# Fitting a helical minibinder to immunodominant antigen B

The binder covers a patch of aromatic rings and lysines on immunodominant antigen B, a protein from Staphylococcaceae. Tyrosines and a phenylalanine offer a surface for nonpolar packing, while the lysines and a polar loop invite salt bridges and hydrogen bonds. All structures here are computed, and every binding outcome comes from a predicted interface, not a measurement.

Target sequence: MKKFTKVILAGGIALSTLLGTTATQFASQSNVAEAAAKPWYNYSGMTGHNGNFILDSNFKNAVKYNNVKINGYNIYADTQSALSYQKYSKEVKVHDQKIMKFASNKAIQAKFPVKKNHISQNQLAKVWGEGKVVKTEKGQSVYYTLNGNNIKFDIQNGYVTEVALGTVISN

Starting binder: MRLARVLEHLRREYPDDETAEMFLEAAEGVRDEEDEEDLLHFAVFAFGEDRRDVVALARRALRQ

The predicted pose of the binder on its target:
């Protein structure tokens, strides 16, 4: 019995665990399928033509468990990973995204655009709740930390323009 | 040096591997034993389950 969802989006494909599936199944089975219990989200393709997946509770849940993959890169979004591995990382462009990678399949950050004037700050807050707002030259940024994992949304004219999953530390 | 066996192994066995290439570049910047130890700890994570042979060599080097 397979409990995944596949979503075909403009410019990309998302696969993820369904919330609640693993809890129900494990309650009846006394269980050893712990990898299947951990929420995950795997996005492939471009993000700038849409970006609605950031409103998906399955995506938010995978961020909480530090288990998001973007275009083949496991994104380690916690502060400790950035502290430990940033000095061995380099930024590369993959599709319309910037990946701060430290191995062929591992990164401390993915920065990606979403469709302009499409996802409002109010829609974001409905899913993500209240975040830490910081003013910027072109609008504002909203920061969230979920279970030690960091994500930032850049806002212009009341709409999301870019997402940074994970942290790059400035010195 | 403690890195030597790991680097030799990467050059021989993984000449086209991107993680190995990045590691070899990082190794050029090693200045002392503290840098060397930090890079060996990084190897354990960066190569991880994908390159268990490299991880084993890195762990062995850390015990020297």
């Amino acid at each position: 019995m397979k409990k995944f969802t596949k979503v075909i989006l403009a410019g990309g494909i998302a696969l993820s665990t369904l919330l609640g599936t693993t809890a129900t199944q494990f309650a009846s089975q006394s269980n050893v399928a712990e990898a299947a219990a951990k929420p995950w989200y795997n996005y492939s393709g471009m993000t700038g033509h849409n970006g609605n997946f950031i409103l998906d509770s399955n995506f938010k849940n995978a961020v909480k468990y530090n288990n998001v993959k973007i275009n083949g890169y496991n994104i380690y979004a916690d502060t400790q990973s950035a502290l430990s591995y940033q000095k061995y990382s380099k930024e590369v462009k993959v599709h319309d995204q910037k990946i701060m990678k430290f191995a062929s399949n591992k990164a401390i950050q993915a920065k990606f655009p979403v469709k302009k004037n499409h996802i409002s700050q109010n829609q974001l807050a409905k899913v993500w709740g209240e975040g830490k707002v910081v003013k910027t030259e072109k609008g504002q940024s909203v920061y969230y930390t979920l279970n030690g994992n960091n994500i930032k949304f850049d806002i212009q004219n009341g709409y999301v323009t870019e997402v940074a999953l994970g942290t790059v530390i400035s010195n | 040096m403690r890195l030597a066996r790991v680097l030799e192994h990467l050059r021989r066995e993984y000449p086209d591997d991107e993680t190995a290439e990045m590691f070899l570049e990082a190794a050029e910047g090693v200045r002392d034993e503290e840098d060397e130890e930090d890079l060996l700890h990084f190897a354990v994570f960066a190569f991880g389950e994908d390159r268990r042979d490299v991880v084993a060599l890195a762990r062995r080097a850390l015990r020297q």

The 64-residue binder meets this patch with its second and third helices. Every residue named below with a number above 64 belongs to the target, and the rest belong to the binder. Each mutant is compared with the parent sequence, the best design so far, which changes only when a mutant improves on it.

## D38Y, F42V, F45G and D50S

Binder F42 and F45 rest on the target's aromatic rings, while D38 and D50 pair with K87 and K106. What happens when both phenylalanines shrink and both acids become neutral?

Result: Predicted binding is much weaker, and no reliable pose emerges. Losing packing and charge pairing together is the likely cause.

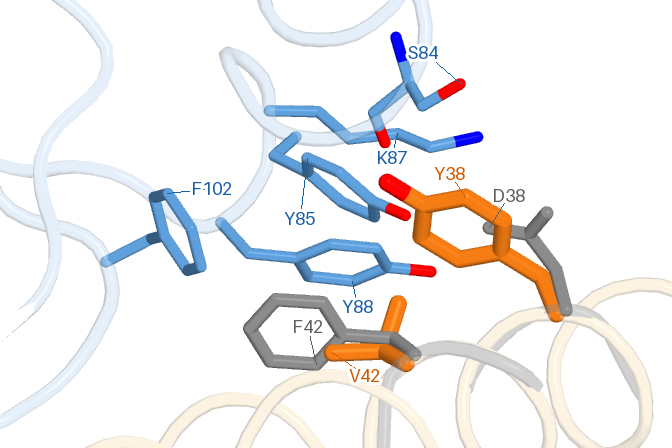
D38Y and F42V overlaid on the parent pose near target Y85, K87, Y88 and F102, with old side chains gray, new ones orange and target residues blue. Throughout, dashed lines are the polar contacts of just the one model drawn; the text counts only contacts that most of the models share.

## L39V and A46R

L39 lies against target Y88, and the backbone of A46 hydrogen-bonds to K106. How do a smaller valine and a long arginine fare?

Result: The mutant is predicted to bind far more weakly. It sits differently, with R46 against V134 and Y143 and V39 grazing K132. A bulky positive side chain probably fits poorly beside K106.

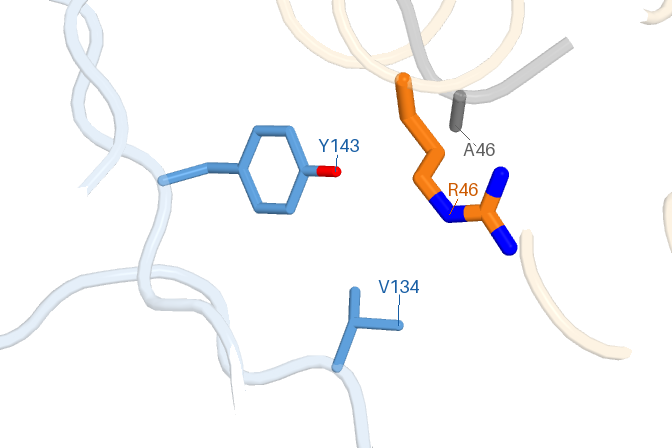
A46R with target V134 and Y143, the parent overlaid on the mutant's pose.

## E18Q and D50A

E18 forms a salt bridge with target K101, and D50 bonds to N105 and K106. What follows from neutralizing both?

Result: Predicted binding is far weaker. Q18 still hydrogen-bonds to K101, but A50 has no stable partner. A new salt bridge from E25 to K90 apparently cannot replace the lost charge pairs.

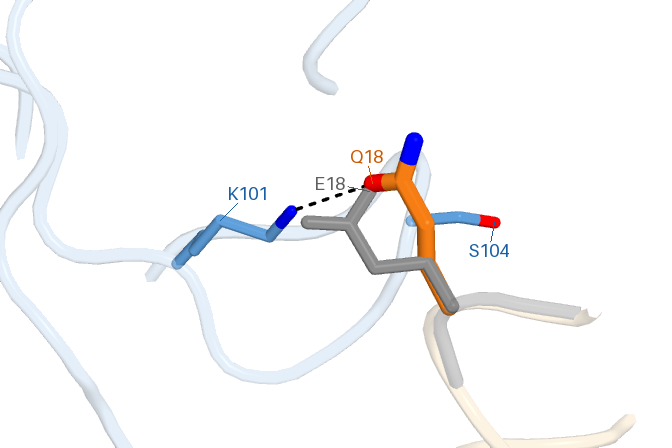
E18Q beside target K101 and S104.

## A46L and D50L

The A46 backbone and the D50 side chain both engage target K106. What does leucine do at these positions?

Result: This mutant is predicted to bind much more weakly and cannot be placed with confidence. Crowding at position 46 and the missing acid may both contribute.

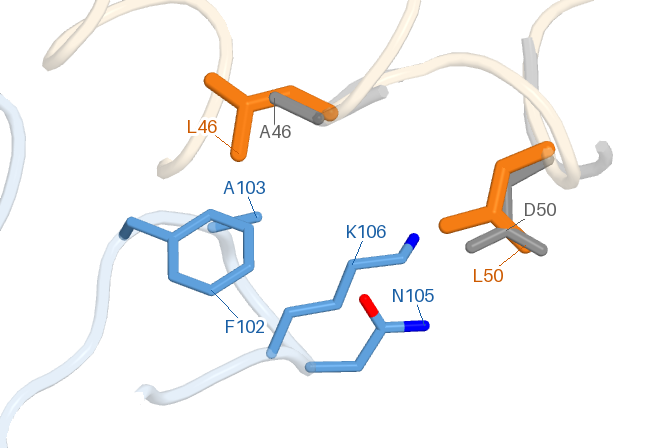
A46L and D50L overlaid on the parent pose near target F102, A103, N105 and K106.

## E18L, A26M, F42L and F45L

E18 pairs with target K101, A26 touches Y88, and F42 and F45 cover the aromatic patch. How do aliphatic side chains perform throughout?

Result: Binding is predicted to be much weaker, with an uncertain pose. Nonpolar character alone seems insufficient, although no single substitution can be blamed.

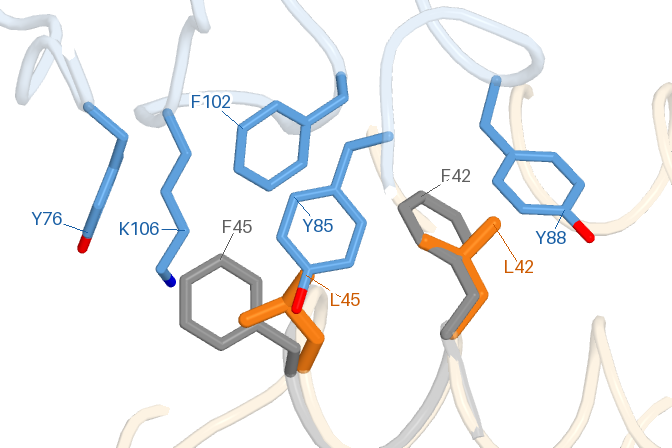
F45L and F42L overlaid on the parent pose near target Y76, Y85, Y88 and F102.

## E18D, D38H, F42Y and A46G

E18 and D38 pair with target K101 and K87, F42 sits among the rings, and A46 bonds to K106. What comes of a shorter acid, a histidine, an added hydroxyl and a glycine?

Result: Predicted binding is far weaker. D18 keeps its salt bridge and Y42 adds a hydrogen bond to the F102 backbone, but H38 and G46 only skim the target, and D50 loses its bridge to K106. These losses probably outweigh the gains.

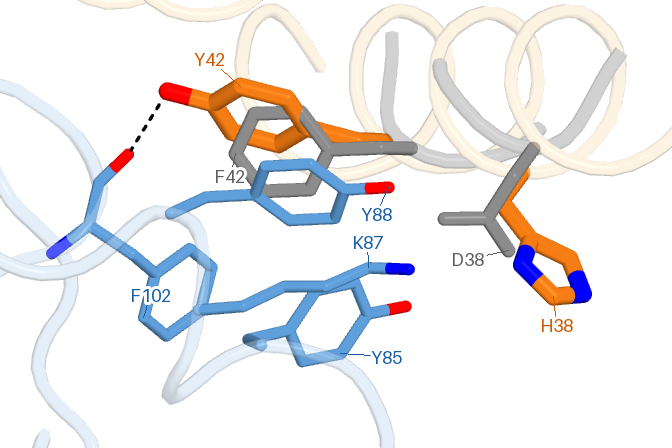
F42Y and D38H with target Y85, K87, Y88 and F102.

## E18D, M22K, F45M and D50L

M22 lies across target K90, K101 and F102, F45 meets the rings, and E18 and D50 pair with lysines. How does this more positively charged combination behave?

Result: It is predicted to bind much more weakly, without a dependable pose. Repulsion between K22 and the target's lysines is one plausible contributor.

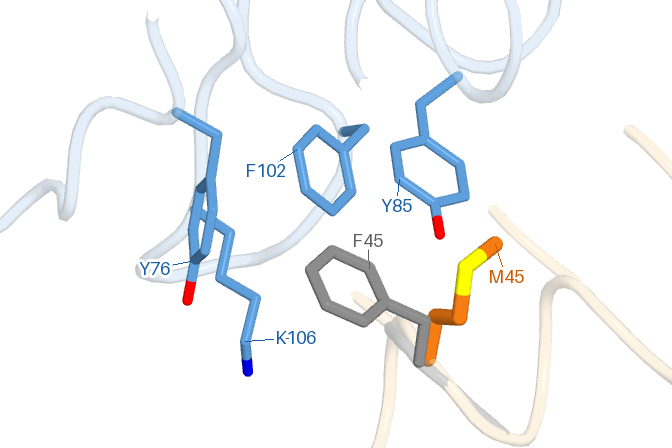
F45M overlaid on the parent pose near target Y76, Y85, F102 and K106.

## L39F and F42Q

L39 and F42 both touch target Y88, and F42 also reaches Y85 and F102. What if position 39 becomes aromatic and position 42 polar?

Result: Predicted binding is much weaker, and the placement is unresolved. Glutamine may be too polar for the aromatic patch, and F39 may be too bulky.

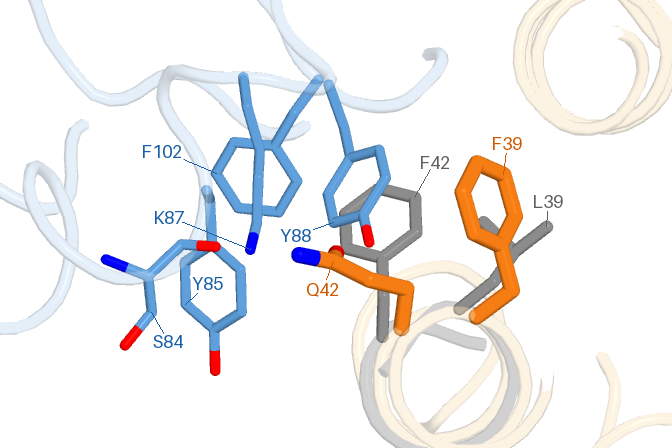
F42Q and L39F overlaid on the parent pose near target Y85, Y88 and F102.

## L39V and F42L

L39 rests on target Y88, and F42 spans Y85, Y88 and F102. What if both shrink but stay nonpolar?

Result: The mutant is predicted to bind more tightly and becomes the parent sequence. V39 keeps Y88, L42 keeps Y85 and Y88, A46 now touches F102, and M22 reaches A103. However, D38 loses its bonds to K87 and Y88, and A46 its bond to K106, so the contacts do not clearly explain the gain.

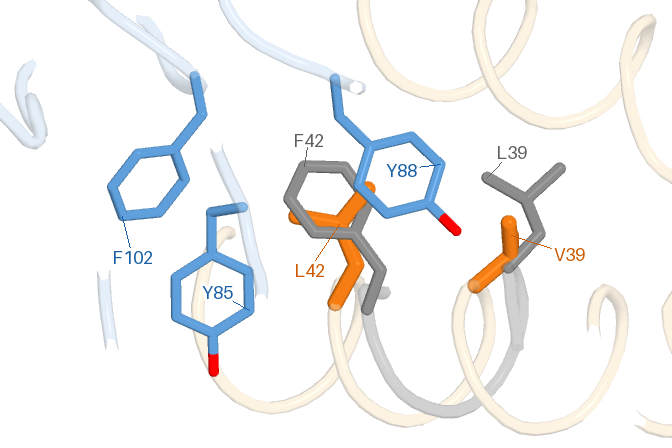
F42L and L39V with target Y85, Y88 and F102.

## L42F, F45V, E49D and D50L

L42 and F45 lie on the target's rings, E49 has no lasting contact, and D50 holds N105 and K106. What happens when phenylalanine returns to 42, positions 45 and 49 shorten, and 50 turns nonpolar?

Result: Predicted binding is stronger, and all four substitutions join V39 in the parent sequence. F42 regains F102, and V45 still reaches Y76, Y85 and F102. D49 takes over the hydrogen bond to N105 and the salt bridge to K106, while L50 leans on N105. D38 again pairs with K87, and the A46 backbone with K106.

The handover to D49 may explain why D50L is tolerated here, since earlier mutants lacking D50 all carry E49.

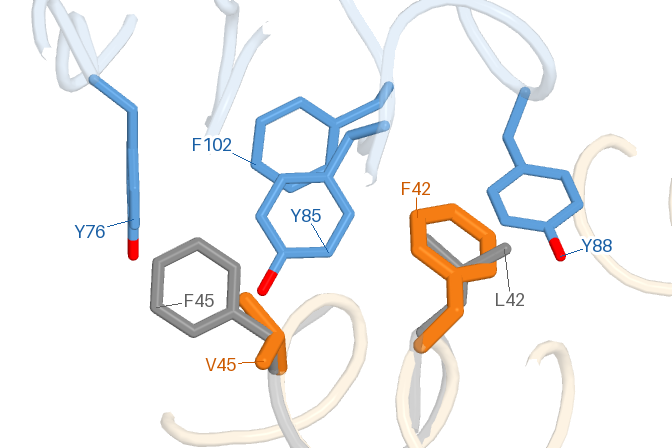
F45V and L42F with target Y76, Y85, Y88 and F102.

## E18Q, F42Y, V45I and A46I

E18 pairs with target K101, F42 and V45 cover the rings, and A46 bonds to K106. What is the effect of neutralizing the acid and enlarging the others?

Result: The mutant is predicted to bind far more weakly, with no trustworthy pose. Extra bulk along the third helix may compound the loss of charge.

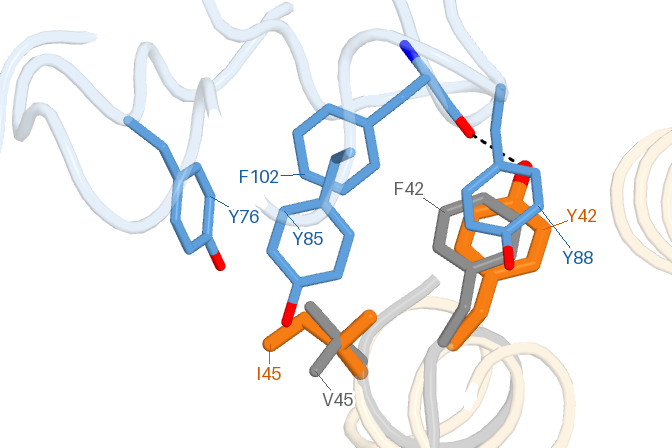
F42Y and V45I with target Y76, Y85, Y88 and F102.

## V45F and L50D

V45 touches target Y76, Y85 and F102, and L50 touches N105. How do the starting residues perform in this new setting?

Result: Predicted binding is much weaker. F45 meets the same rings, and D50 reclaims N105 and K106 while D49 loses both. The neighboring aspartates appear to compete for the same partners, though the larger residue at 45 could also matter.

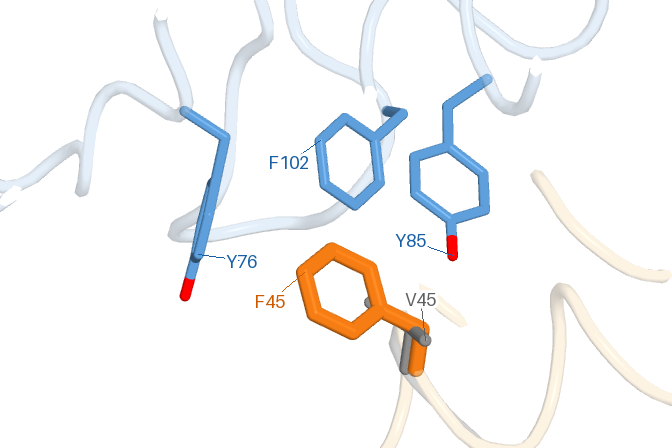
V45F with target Y76, Y85 and F102.

## E18P, V39L, V45F and L50S

E18 pairs with target K101, V39 and V45 rest on aromatic rings, and L50 meets N105. What do proline, two larger side chains and serine bring?

Result: Far weaker binding is predicted, and the pose is unsettled. Proline removes the charge and may disturb the second helix, but its effect is not isolated.

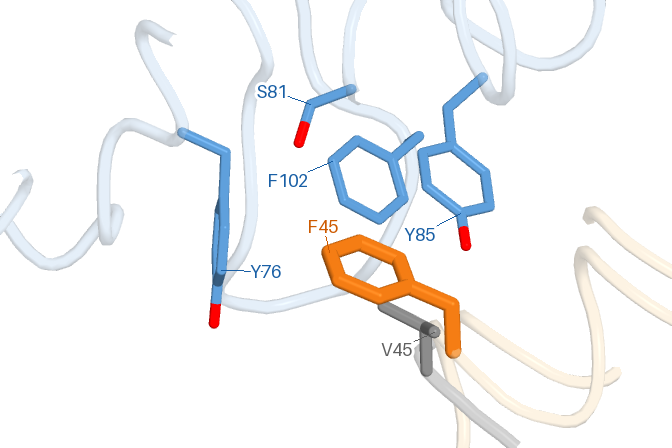
V45F with target Y76, S81, Y85 and F102.

## F42Y and A46I

F42 contacts target Y85, Y88 and F102, and A46 bonds to K106 through its backbone. What happens when only these two grow?

Result: The mutant is predicted to bind much more weakly. Y42 hydrogen-bonds to the F102 backbone and I46 touches F102 and A103, but T19 loses its packing against A103, M22 against K90, and V45 against F102. The added bulk may wedge neighboring residues away from the target.

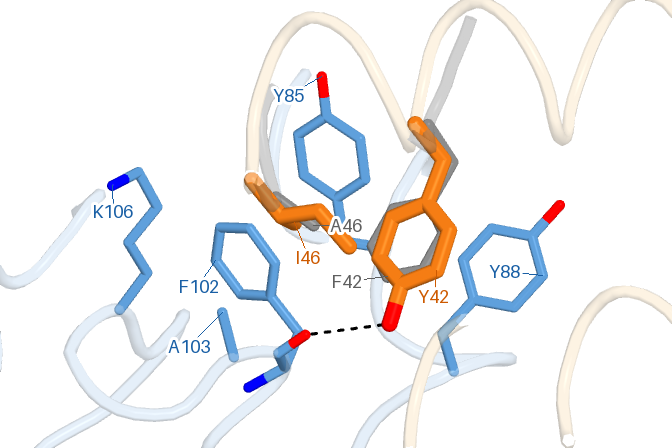
F42Y and A46I with target Y85, Y88, F102, A103 and K106.

## E18K and D49N

E18 and D49 form salt bridges with target K101 and K106. What if the first charge is reversed and the second removed?

Result: Predicted binding is far weaker, and no convincing placement appears. Neither new residue can form a salt bridge with lysine, which suggests that complementary charge matters here.

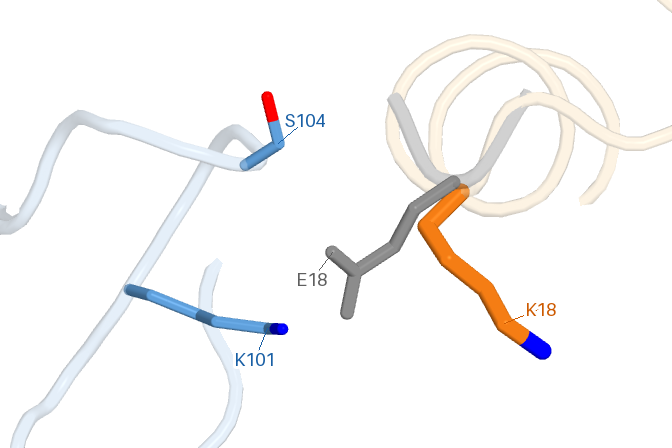
E18K overlaid on the parent pose near target K101 and S104.

## F42S and A46E

F42 sits among the target's rings, and the A46 backbone bonds to K106. How does a small polar residue at 42 combine with an acid at 46?

Result: This mutant is predicted to bind much more weakly and lacks a reliable pose. Serine probably gives up too much packing, and glutamate may not fit despite the nearby lysine.

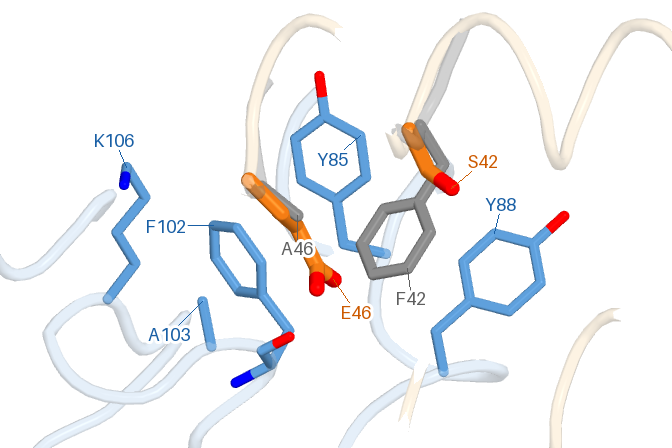
A46E and F42S overlaid on the parent pose near target Y85, Y88, F102 and K106.

## V45L and A46I

V45 meets target Y76, Y85 and F102, next to the bond between A46 and K106. What does more nonpolar bulk do here?

Result: Binding is predicted to be far weaker, with the pose left uncertain. Because the charges are unchanged, poor shape fit is a likely cause.

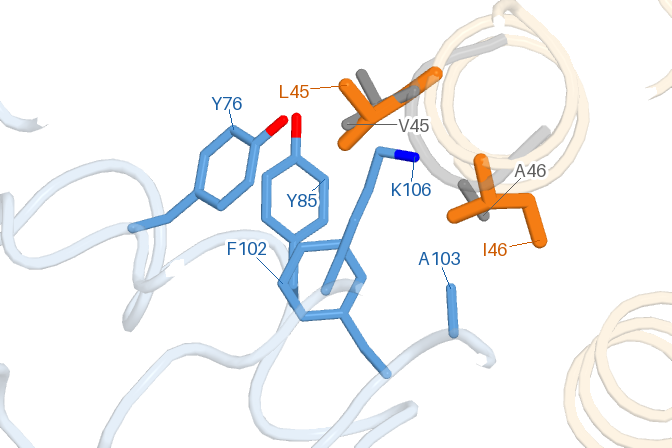
V45L and A46I with target Y76, Y85, F102, A103 and K106.

## E18Y and F42I

E18 engages target K101 and S104, and F42 lies on Y85, Y88 and F102. How do tyrosine and isoleucine compare with them?

Result: Predicted binding is much weaker, and the binder has no clear placement. Tyrosine cannot keep the salt bridge, and isoleucine, branched near the backbone, may suit position 42 less well than leucine or phenylalanine.

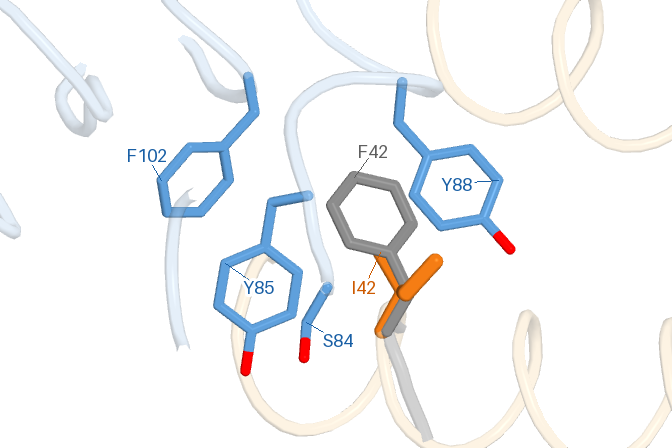
F42I overlaid on the parent pose near target S84, Y85, Y88 and F102.

## V39I and H41Q

V39 rests against target Y88, while H41 has no consistent contact. What follows from a slightly longer side chain at 39 and glutamine at 41?

Result: The mutant is predicted to bind more tightly, and both substitutions are kept. I39 lies against Y88 and adds a backbone hydrogen bond to it, and D38 regains its own hydrogen bond to Y88, although M22 loses A103. A better fit around Y88 may explain the gain, but Q41, still without a stable target partner, could help indirectly.

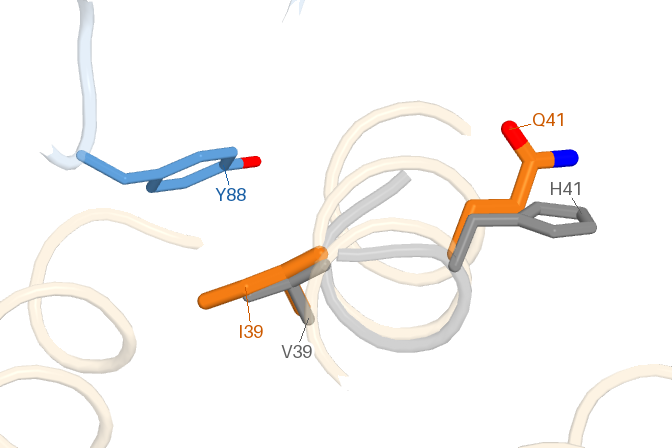
V39I and H41Q with target Y88.

## The design with L39I, H41Q, F45V, E49D and D50L

The best sequence overall: MRLARVLEHLRREYPDDETAEMFLEAAEGVRDEEDEEDILQFAVVAFGDLRRDVVALARRALRQ

This design is predicted to bind far more tightly than the starting binder, and its interface is modelled with confidence.

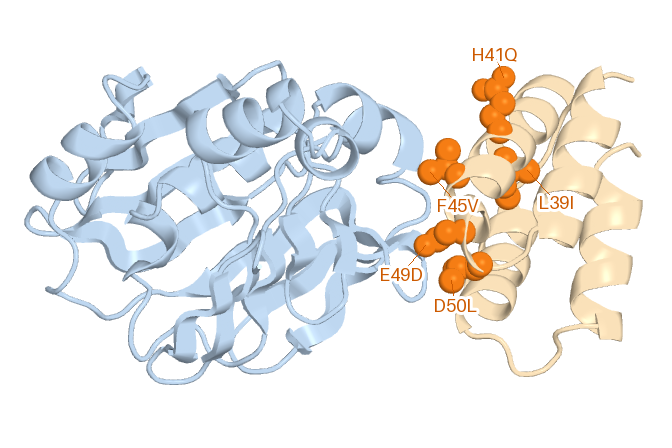
The whole final complex, with the target pale blue, the binder pale orange and side chains that differ from the start as orange spheres.

## What this target wants from a binder

The predictions favor a closely fitted nonpolar face over target Y76, Y85, Y88 and F102. Binder I39, F42 and V45 supply it from the third helix, supported by M22 and A26 from the second. Position 42 also accepts leucine in one setting. Alanine is favored at 46, where the backbone comes close enough to bond to K106.

Around that face, the predictions favor acids opposite the target's lysines: E18 for K101, D38 for K87, and an aspartate for K106 and N105, best placed at 49 alongside V45 and L50. T19 adds hydrogen bonds to S104.

Weaker predicted binding accompanies replacing E18 or A46, putting a polar group at 42, adding positive charge opposite the lysines, or leaving K106 without an acid. Every mutant combines substitutions, so these are patterns to avoid rather than isolated effects of single residues.